A two-helix minibinder meets chorismate mutase

Start with a proline. It sits in the loop between two helices of the target, a bacterial chorismate mutase, where its rigid ring interrupts a run of greasy residues. Here is the whole chain.

Target sequence: MDNIDDVRHRIDSIDDELLRLFNERARLAVQIGELKKALGLPIHIPSREEQILMRVQRDNPGPLSPEAIARLYQQLIEESRNLEDVEDPAKSDGSGAAP

That proline is P42. Around it lie L41 and I45 in the loop, the nonpolar I32, L35, A38 and L39 with the basic K36 on the helix before, and a more polar stretch after: P46, S47, R48, E50, Q51, M54 and R58. So a binder here faces grease on one side and mixed charge on the other.

Our binder is an 82-residue minibinder: helix 1, a short loop, helix 2.

Starting binder sequence: SQEARELKAELKQLYRARRVQKRKMRAIERSGSGSAAARRKYRKARSLLKIAENFIRDTRAQRREVRREDRAARRGGGRNNQ

In silico complex, binder last:
């Protein structure tokens, strides 16, 4: 029989894994973008992002809805894109958001 | 599928990028220059060639997976002629 403390500890463990995986994914996305930039290739490819969104919704086992999964992944993709902009040291005066 | 076509288009861009780096390396070899600048350009082109080849390998693998999925989706496409 699971008690509340056991459930909370399981959630905490999952959150630790989520934090690690989110940041690892973001780091890899930045690396791929840097390599593509060095080759003169487009970094942002909308069709590949759409493929990711369709795949995660299709493969989603629940209980989160496909729409909820899509929103989470869209935010993840956006944050990785924003991180790529911050990793450009030539724009050290990027303190503000868009004007 | 659209996904397979887009991966094919990306492969064409990657093959072009690889060819550019190979041409740069061959031009430096033919020049016979041993200058520090020539060596830096050669090492840069060699590094970029390696990166392009890694992208090509990964993209070809993705395309094979997509084409396999496309074939599986068509498996029930046989028709009885009645």

The model gives this starting design no pose we can trust. And a caution: every structure and every verdict on binding in this talk is computed, not measured at the bench.

1. The first variant carries three mutations, E6R and L14I on helix 1 and L48H on helix 2. Annotation: probably a neutral change, so the incumbent stays. Neither binder has a trustworthy pose, so we can't say what these side chains touch, before or after. In general terms, E6R reverses a charge, L14I only reshapes a nonpolar side chain, and L48H swaps grease for a polar ring. The contacts don't tell us how those effects balance.

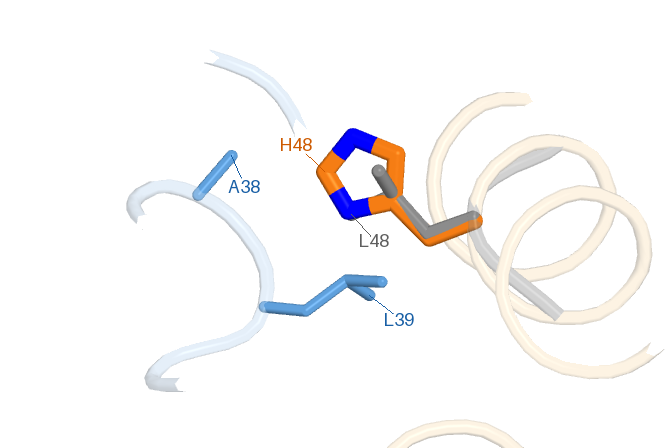
Close-up of L48H near target residues A38 and L39, with the old side chain in gray, the new one in orange and the target in blue. The close-ups each come from a single predicted structure, whose polar contacts are dashed; the text counts only contacts that most of the models share.

2. Next come E3D, L7V and E10R, all on helix 1. This variant is predicted to bind the target less strongly than the incumbent, which we keep. E3D shortens an acid, L7V trims a nonpolar side chain, and E10R turns a negative charge into a positive one. The charge reversal is the most drastic of the three, but with no reliable pose on either side, blaming it would be a guess.

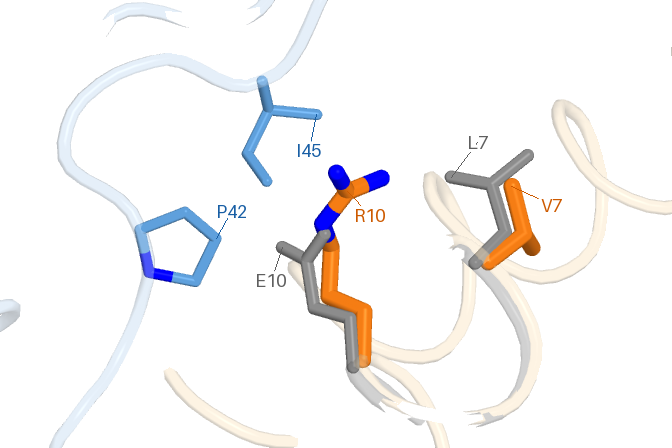
Close-up of E10R and L7V, with target residues P42 and I45.

3. Now E3L on helix 1, together with A52E on helix 2. Incorporating the pair is predicted to reduce affinity, and the incumbent stands. One mutation removes an acid and the other adds one, so the net charge is unchanged while its placement moves. Perhaps a bulky, charged glutamate suits position 52 less well than a small alanine. The poses are too uncertain to test that, and the two mutations were never separated.

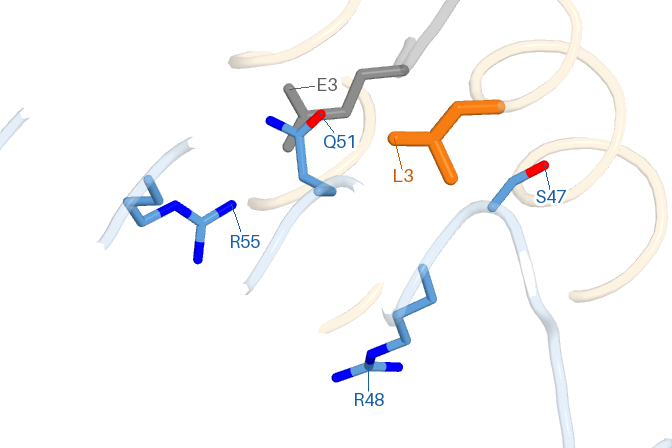
Close-up of E3L, with target residues S47, R48, Q51 and R55.

4. This variant has a single mutation, L48Y on helix 2. Its predicted interface score against the target is likely worse than the incumbent's, so L48 remains. Here nothing else shares the blame. Tyrosine is larger than leucine and brings a polar hydroxyl, and either feature may be unwelcome at this position. Still, no dependable contacts are available to show which.

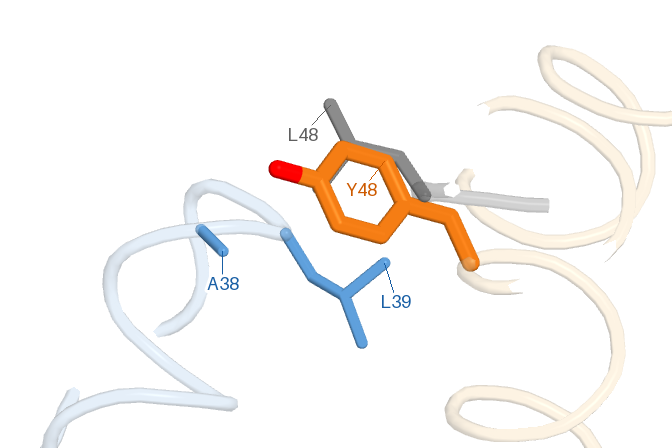
Close-up of L48Y, with target residues A38 and L39.

5. Stay on helix 2 for I51F and N54Q. Annotation: probably a better binder, and it becomes the new incumbent. We also get a pose worth reading. F51 lies against L35 of the target, one nonpolar side chain on another, which plausibly helps. Q54 makes no lasting contact with the target. That makes F51 the easier one to explain, but the mutations arrived together, so the gain belongs to the pair.

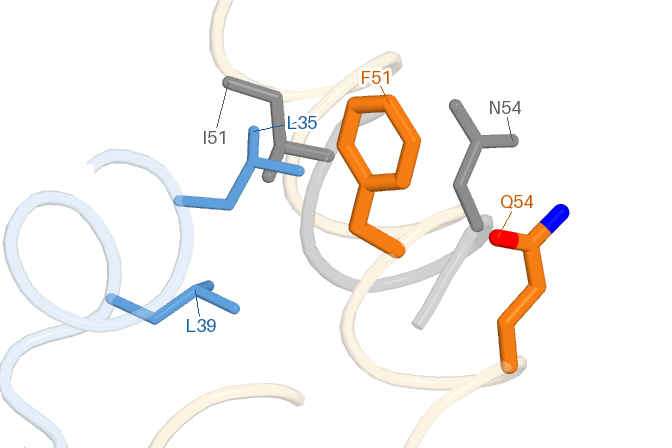
Close-up of I51F and N54Q, with target residues L35 and L39.

6. On that background, try E10K on helix 1 and Q62N on helix 2. This variant is predicted to bind less strongly than the incumbent, so both are dropped. In the incumbent, E10 rests against I45 and Q62 only brushes R48. With the mutations, the trusted pose is gone. Lysine reverses the charge at position 10, with the basic R48 and K36 in the neighborhood, and that may be part of the trouble. Q62N could contribute too.

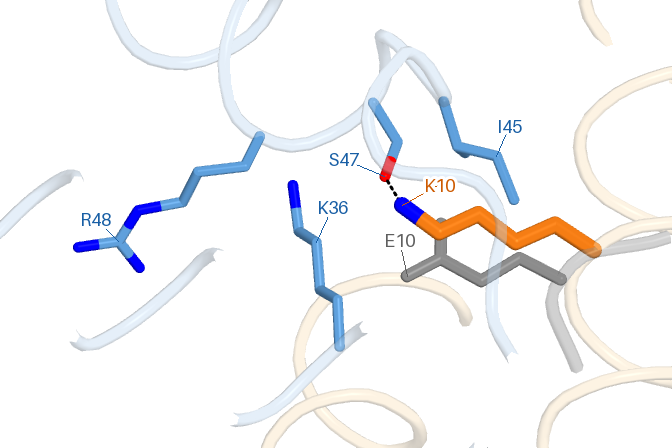
Close-up of E10K, with target residues K36, I45, S47 and R48.

7. Three aromatic mutations follow: L14F on helix 1, L48F and F51Y on helix 2. Incorporating them is predicted to reduce affinity by a wide margin, and the incumbent holds. It had L14 on L41, L48 on A38 and L39, and F51 on L35, a set of nonpolar contacts. None can be read with confidence in the variant. Adding bulk at two positions and a hydroxyl at a third may be too much for one greasy patch, though we can't say which mutation does the damage.

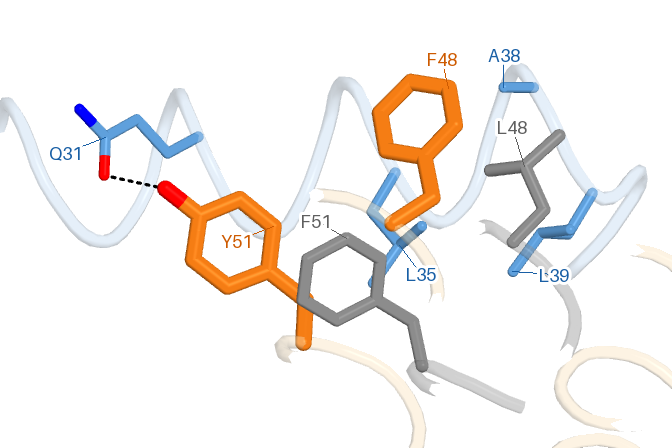
Close-up of L48F and F51Y, with target residues Q31, L35, A38 and L39.

8. Next, Q13I and Q21K on helix 1, with E69I on helix 2. The predicted interface score is likely equal to the incumbent's, and the incumbent stays. The contacts do shift. Q13 sat on P42, while I13 leans on G40 and L41. Q21 packed against L39, but K21 only grazes A38 and L39. E69's light touch on M54 disappears. Elsewhere E10 and F55 reach L41 and Q62 hydrogen-bonds to R48, while L7 lets go of S47. Gains and losses seem roughly to cancel.

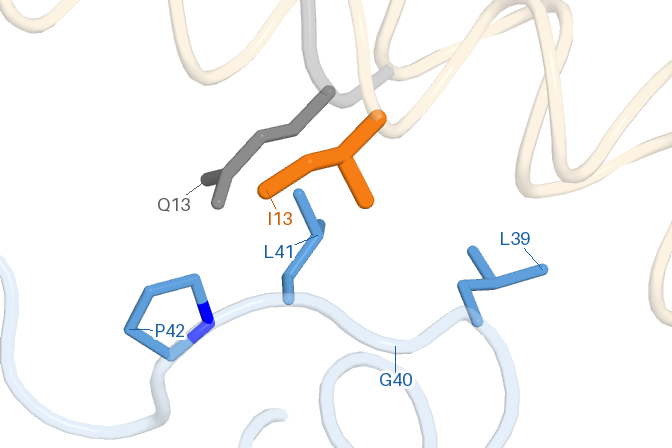
Close-up of Q13I, with target residues L39, G40, L41 and P42.

9. Here we have E10D and L14F on helix 1, and Q62F on helix 2. Annotation: probably a much better binder, and the new incumbent. E10 had rested on I45; D10 packs on S47 and hydrogen-bonds to both its side chain and its backbone. F14 keeps L41 and adds I45. Q62 had merely brushed R48, whereas F62 covers E50, Q51 and M54. E65 also forms a salt bridge with R58. The larger nonpolar surface at 62 is a plausible contributor, but the three share the credit. Remember that L14F also appeared in the poor seventh variant, so its company matters.

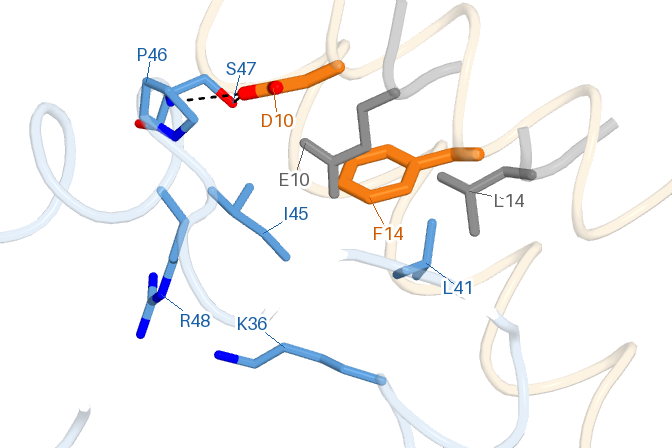
Close-up of E10D and L14F, with target residues K36, L41, I45, P46, S47 and R48.

10. One mutation now, E6D on helix 1. This variant is predicted to bind more strongly than the incumbent, and it takes over. E6 packed on P46; D6 still does, and also packs on E50. The oddity is that D6 and E50 are both negative and sit close together, which should cost something. Perhaps the shorter acid simply fits better here. Because the mutation stands alone, the predicted gain is its own, even if the contacts explain it only in part.

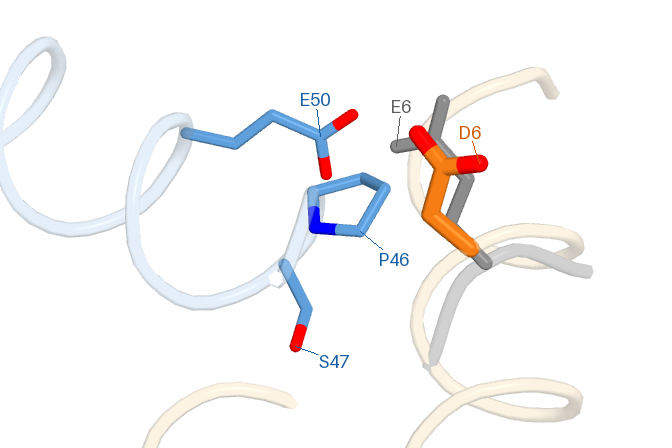
Close-up of E6D, with target residues P46, S47 and E50.

11. Consider Q2G and E3K on helix 1, and F62L on helix 2. Incorporating all three is predicted to reduce affinity severely, so the incumbent stays. This one is instructive, because K3 gains a salt bridge with E50, where E3 had only brushed it. Meanwhile G2 loses Q2's slight touch on E50, L62 gives up E50 while keeping Q51 and M54, and D6 no longer packs on E50. Losing the broad aromatic ring at 62 may matter, but the three mutations aren't separated. A new salt bridge, at any rate, doesn't guarantee a better prediction.

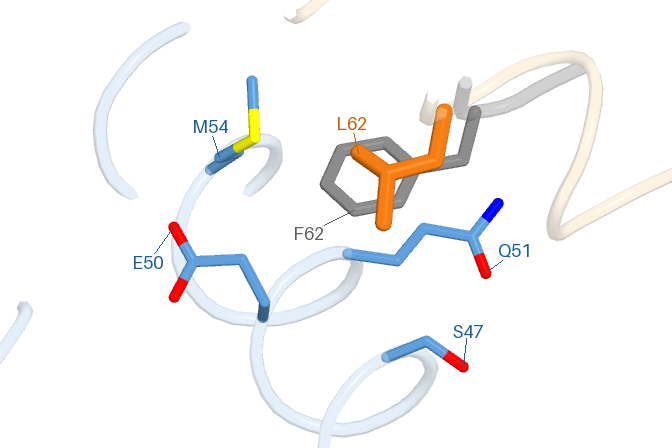
Close-up of F62L, with target residues S47, E50, Q51 and M54.

12. Then E3P and L7A on helix 1, with F51V on helix 2. The predicted interface score is likely better than the incumbent's, and this variant replaces it. E3 barely met E50; P3 packs on it. A7 keeps only a faint touch on S47, where L7 had packed. V51 is smaller than F51 yet contacts both L35 and L39. Keeping position 51 nonpolar probably helps preserve that greasy contact. The gain belongs to all three mutations together.

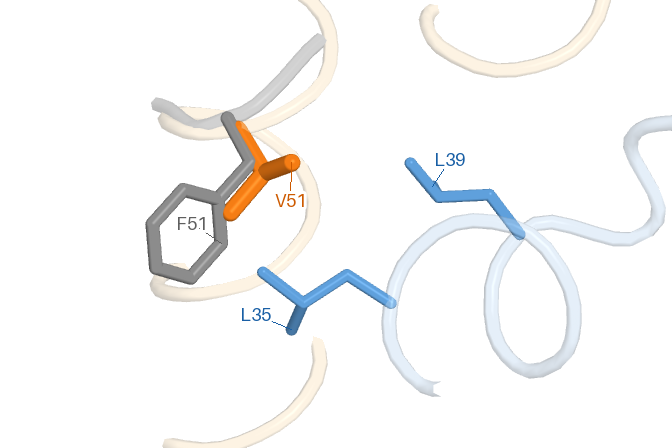
Close-up of F51V, with target residues L35 and L39.

13. Now D10L and Q13I on helix 1, and F55I on helix 2. Annotation: probably a far worse binder, and the incumbent is kept. It had D10 hydrogen-bonded to S47, Q13 on P42, and F55 spread over K36, L39 and L41. The variant has no pose we can trust. Leucine's side chain can't replace the hydrogen bonds of D10, which is a likely part of the loss. F55I also removes an aromatic ring, so the blame remains shared.

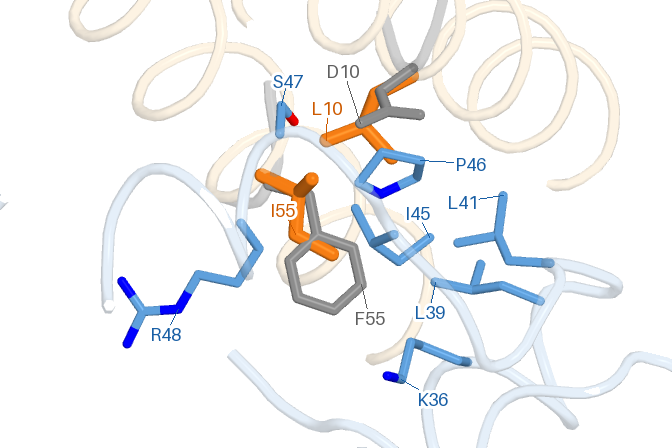
Close-up of D10L and F55I, with target residues K36, L39, L41, I45, P46, S47 and R48.

14. A single mutation again, P3V on helix 1. This variant is predicted to bind about as strongly as the incumbent, which therefore stays. P3 and V3 both pack on E50, and both are uncharged and nonpolar, which may be why the swap matters so little. D6 loses its packing on S47 and F62 its packing on E50, with no clear predicted penalty.

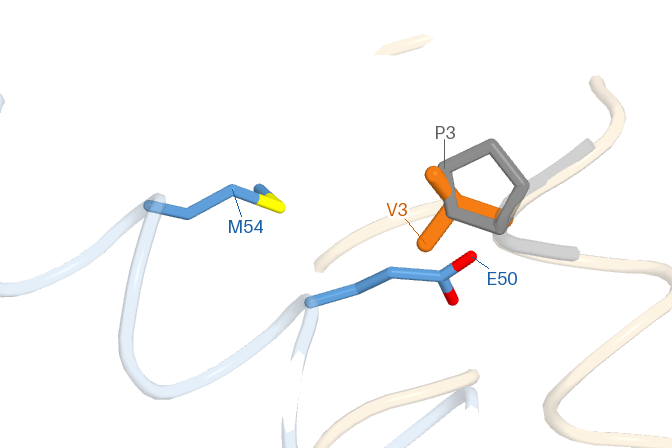
Close-up of P3V, with target residues E50 and M54.

15. Another single mutation, V66A on helix 2. Incorporating it is not predicted to alter affinity, and V66 stays. V66 only skims M54, and A66, being smaller, has no lasting contact at all. There was little to lose, so a flat result is unsurprising. P3 also drops its packing on E50 here, again without a clear predicted cost.

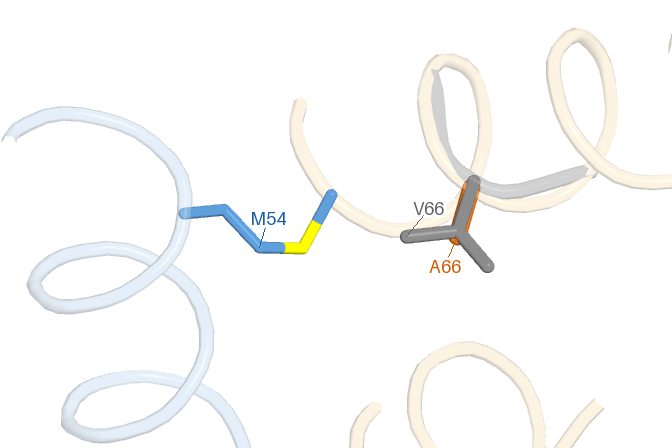
Close-up of V66A, with target residue M54.

16. Finally, P3L and D6E on helix 1, plus S33D in the binder's loop. The predicted interface score is likely worse than the incumbent's, so none is adopted. L3 still packs on E50. E6 keeps P46 but gives up the S47 and E50 packing that D6 had, while its negative charge remains near E50. That fits the tenth variant, where the shorter acid did better. Position 33 touches nothing steadily in either design, and the three mutations can't be untangled.

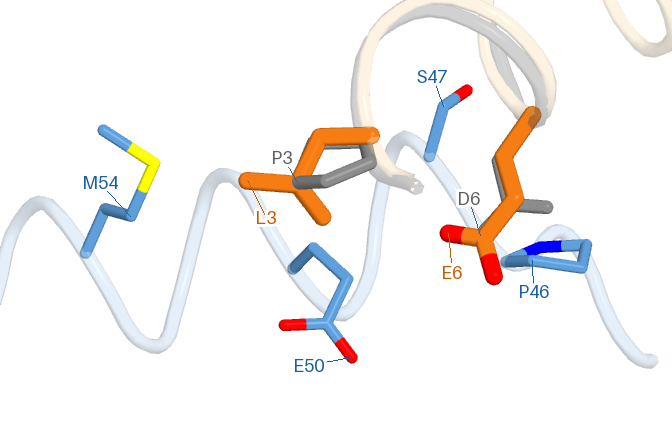
Close-up of D6E and P3L, with target residues P46, S47, E50 and M54.

So the overall best is the twelfth variant, predicted to bind far better than the starting design and now with a confident modelled interface.

Final binder sequence: SQPARDAKADLKQFYRARRVQKRKMRAIERSGSGSAAARRKYRKARSLLKVAEQFIRDTRAFRREVRREDRAARRGGGRNNQ

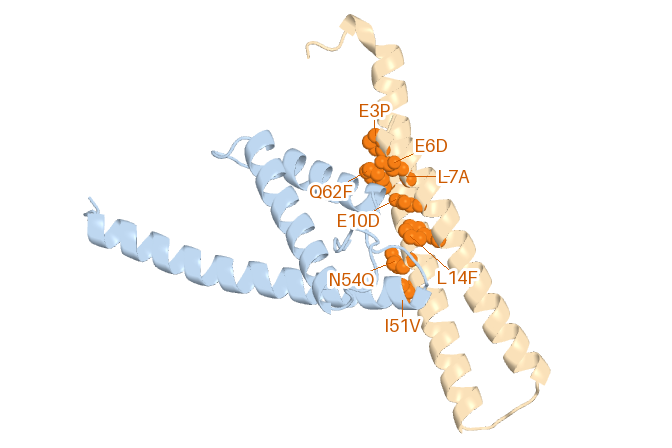
The whole final complex, target in pale blue and binder in pale orange, with side chains that differ from the start shown as orange spheres.

What does this target want from a binder? The predictions favor a greasy center. L48, V51, A52 and F55 on helix 2, with F14 and A17 on helix 1, cover L35, A38, L39, L41 and I45. Keep leucine at 48: tyrosine alone is predicted to be worse, and phenylalanine appeared in a much worse combination. Keep 51 nonpolar; phenylalanine and valine both came with predicted gains, tyrosine with a large predicted loss. Phenylalanine at 14 depends on its partners.

Toward S47, the predictions favor a short acid at 10. Aspartate arrived with a large gain, while arginine, lysine and leucine all came in weaker combinations. At 6, aspartate is predicted to beat glutamate on its own, despite the nearby negative E50. At 3, proline and valine look interchangeable, and the charged or leucine versions came with no gain. At 62, a broad aromatic over E50, Q51 and M54 looks best, though it was never tested alone.

What to avoid: positive charge at 10, a polar hydroxyl in the greasy center, and trust in one new salt bridge to carry a design. Where mutations traveled together, treat these as leads to test one at a time.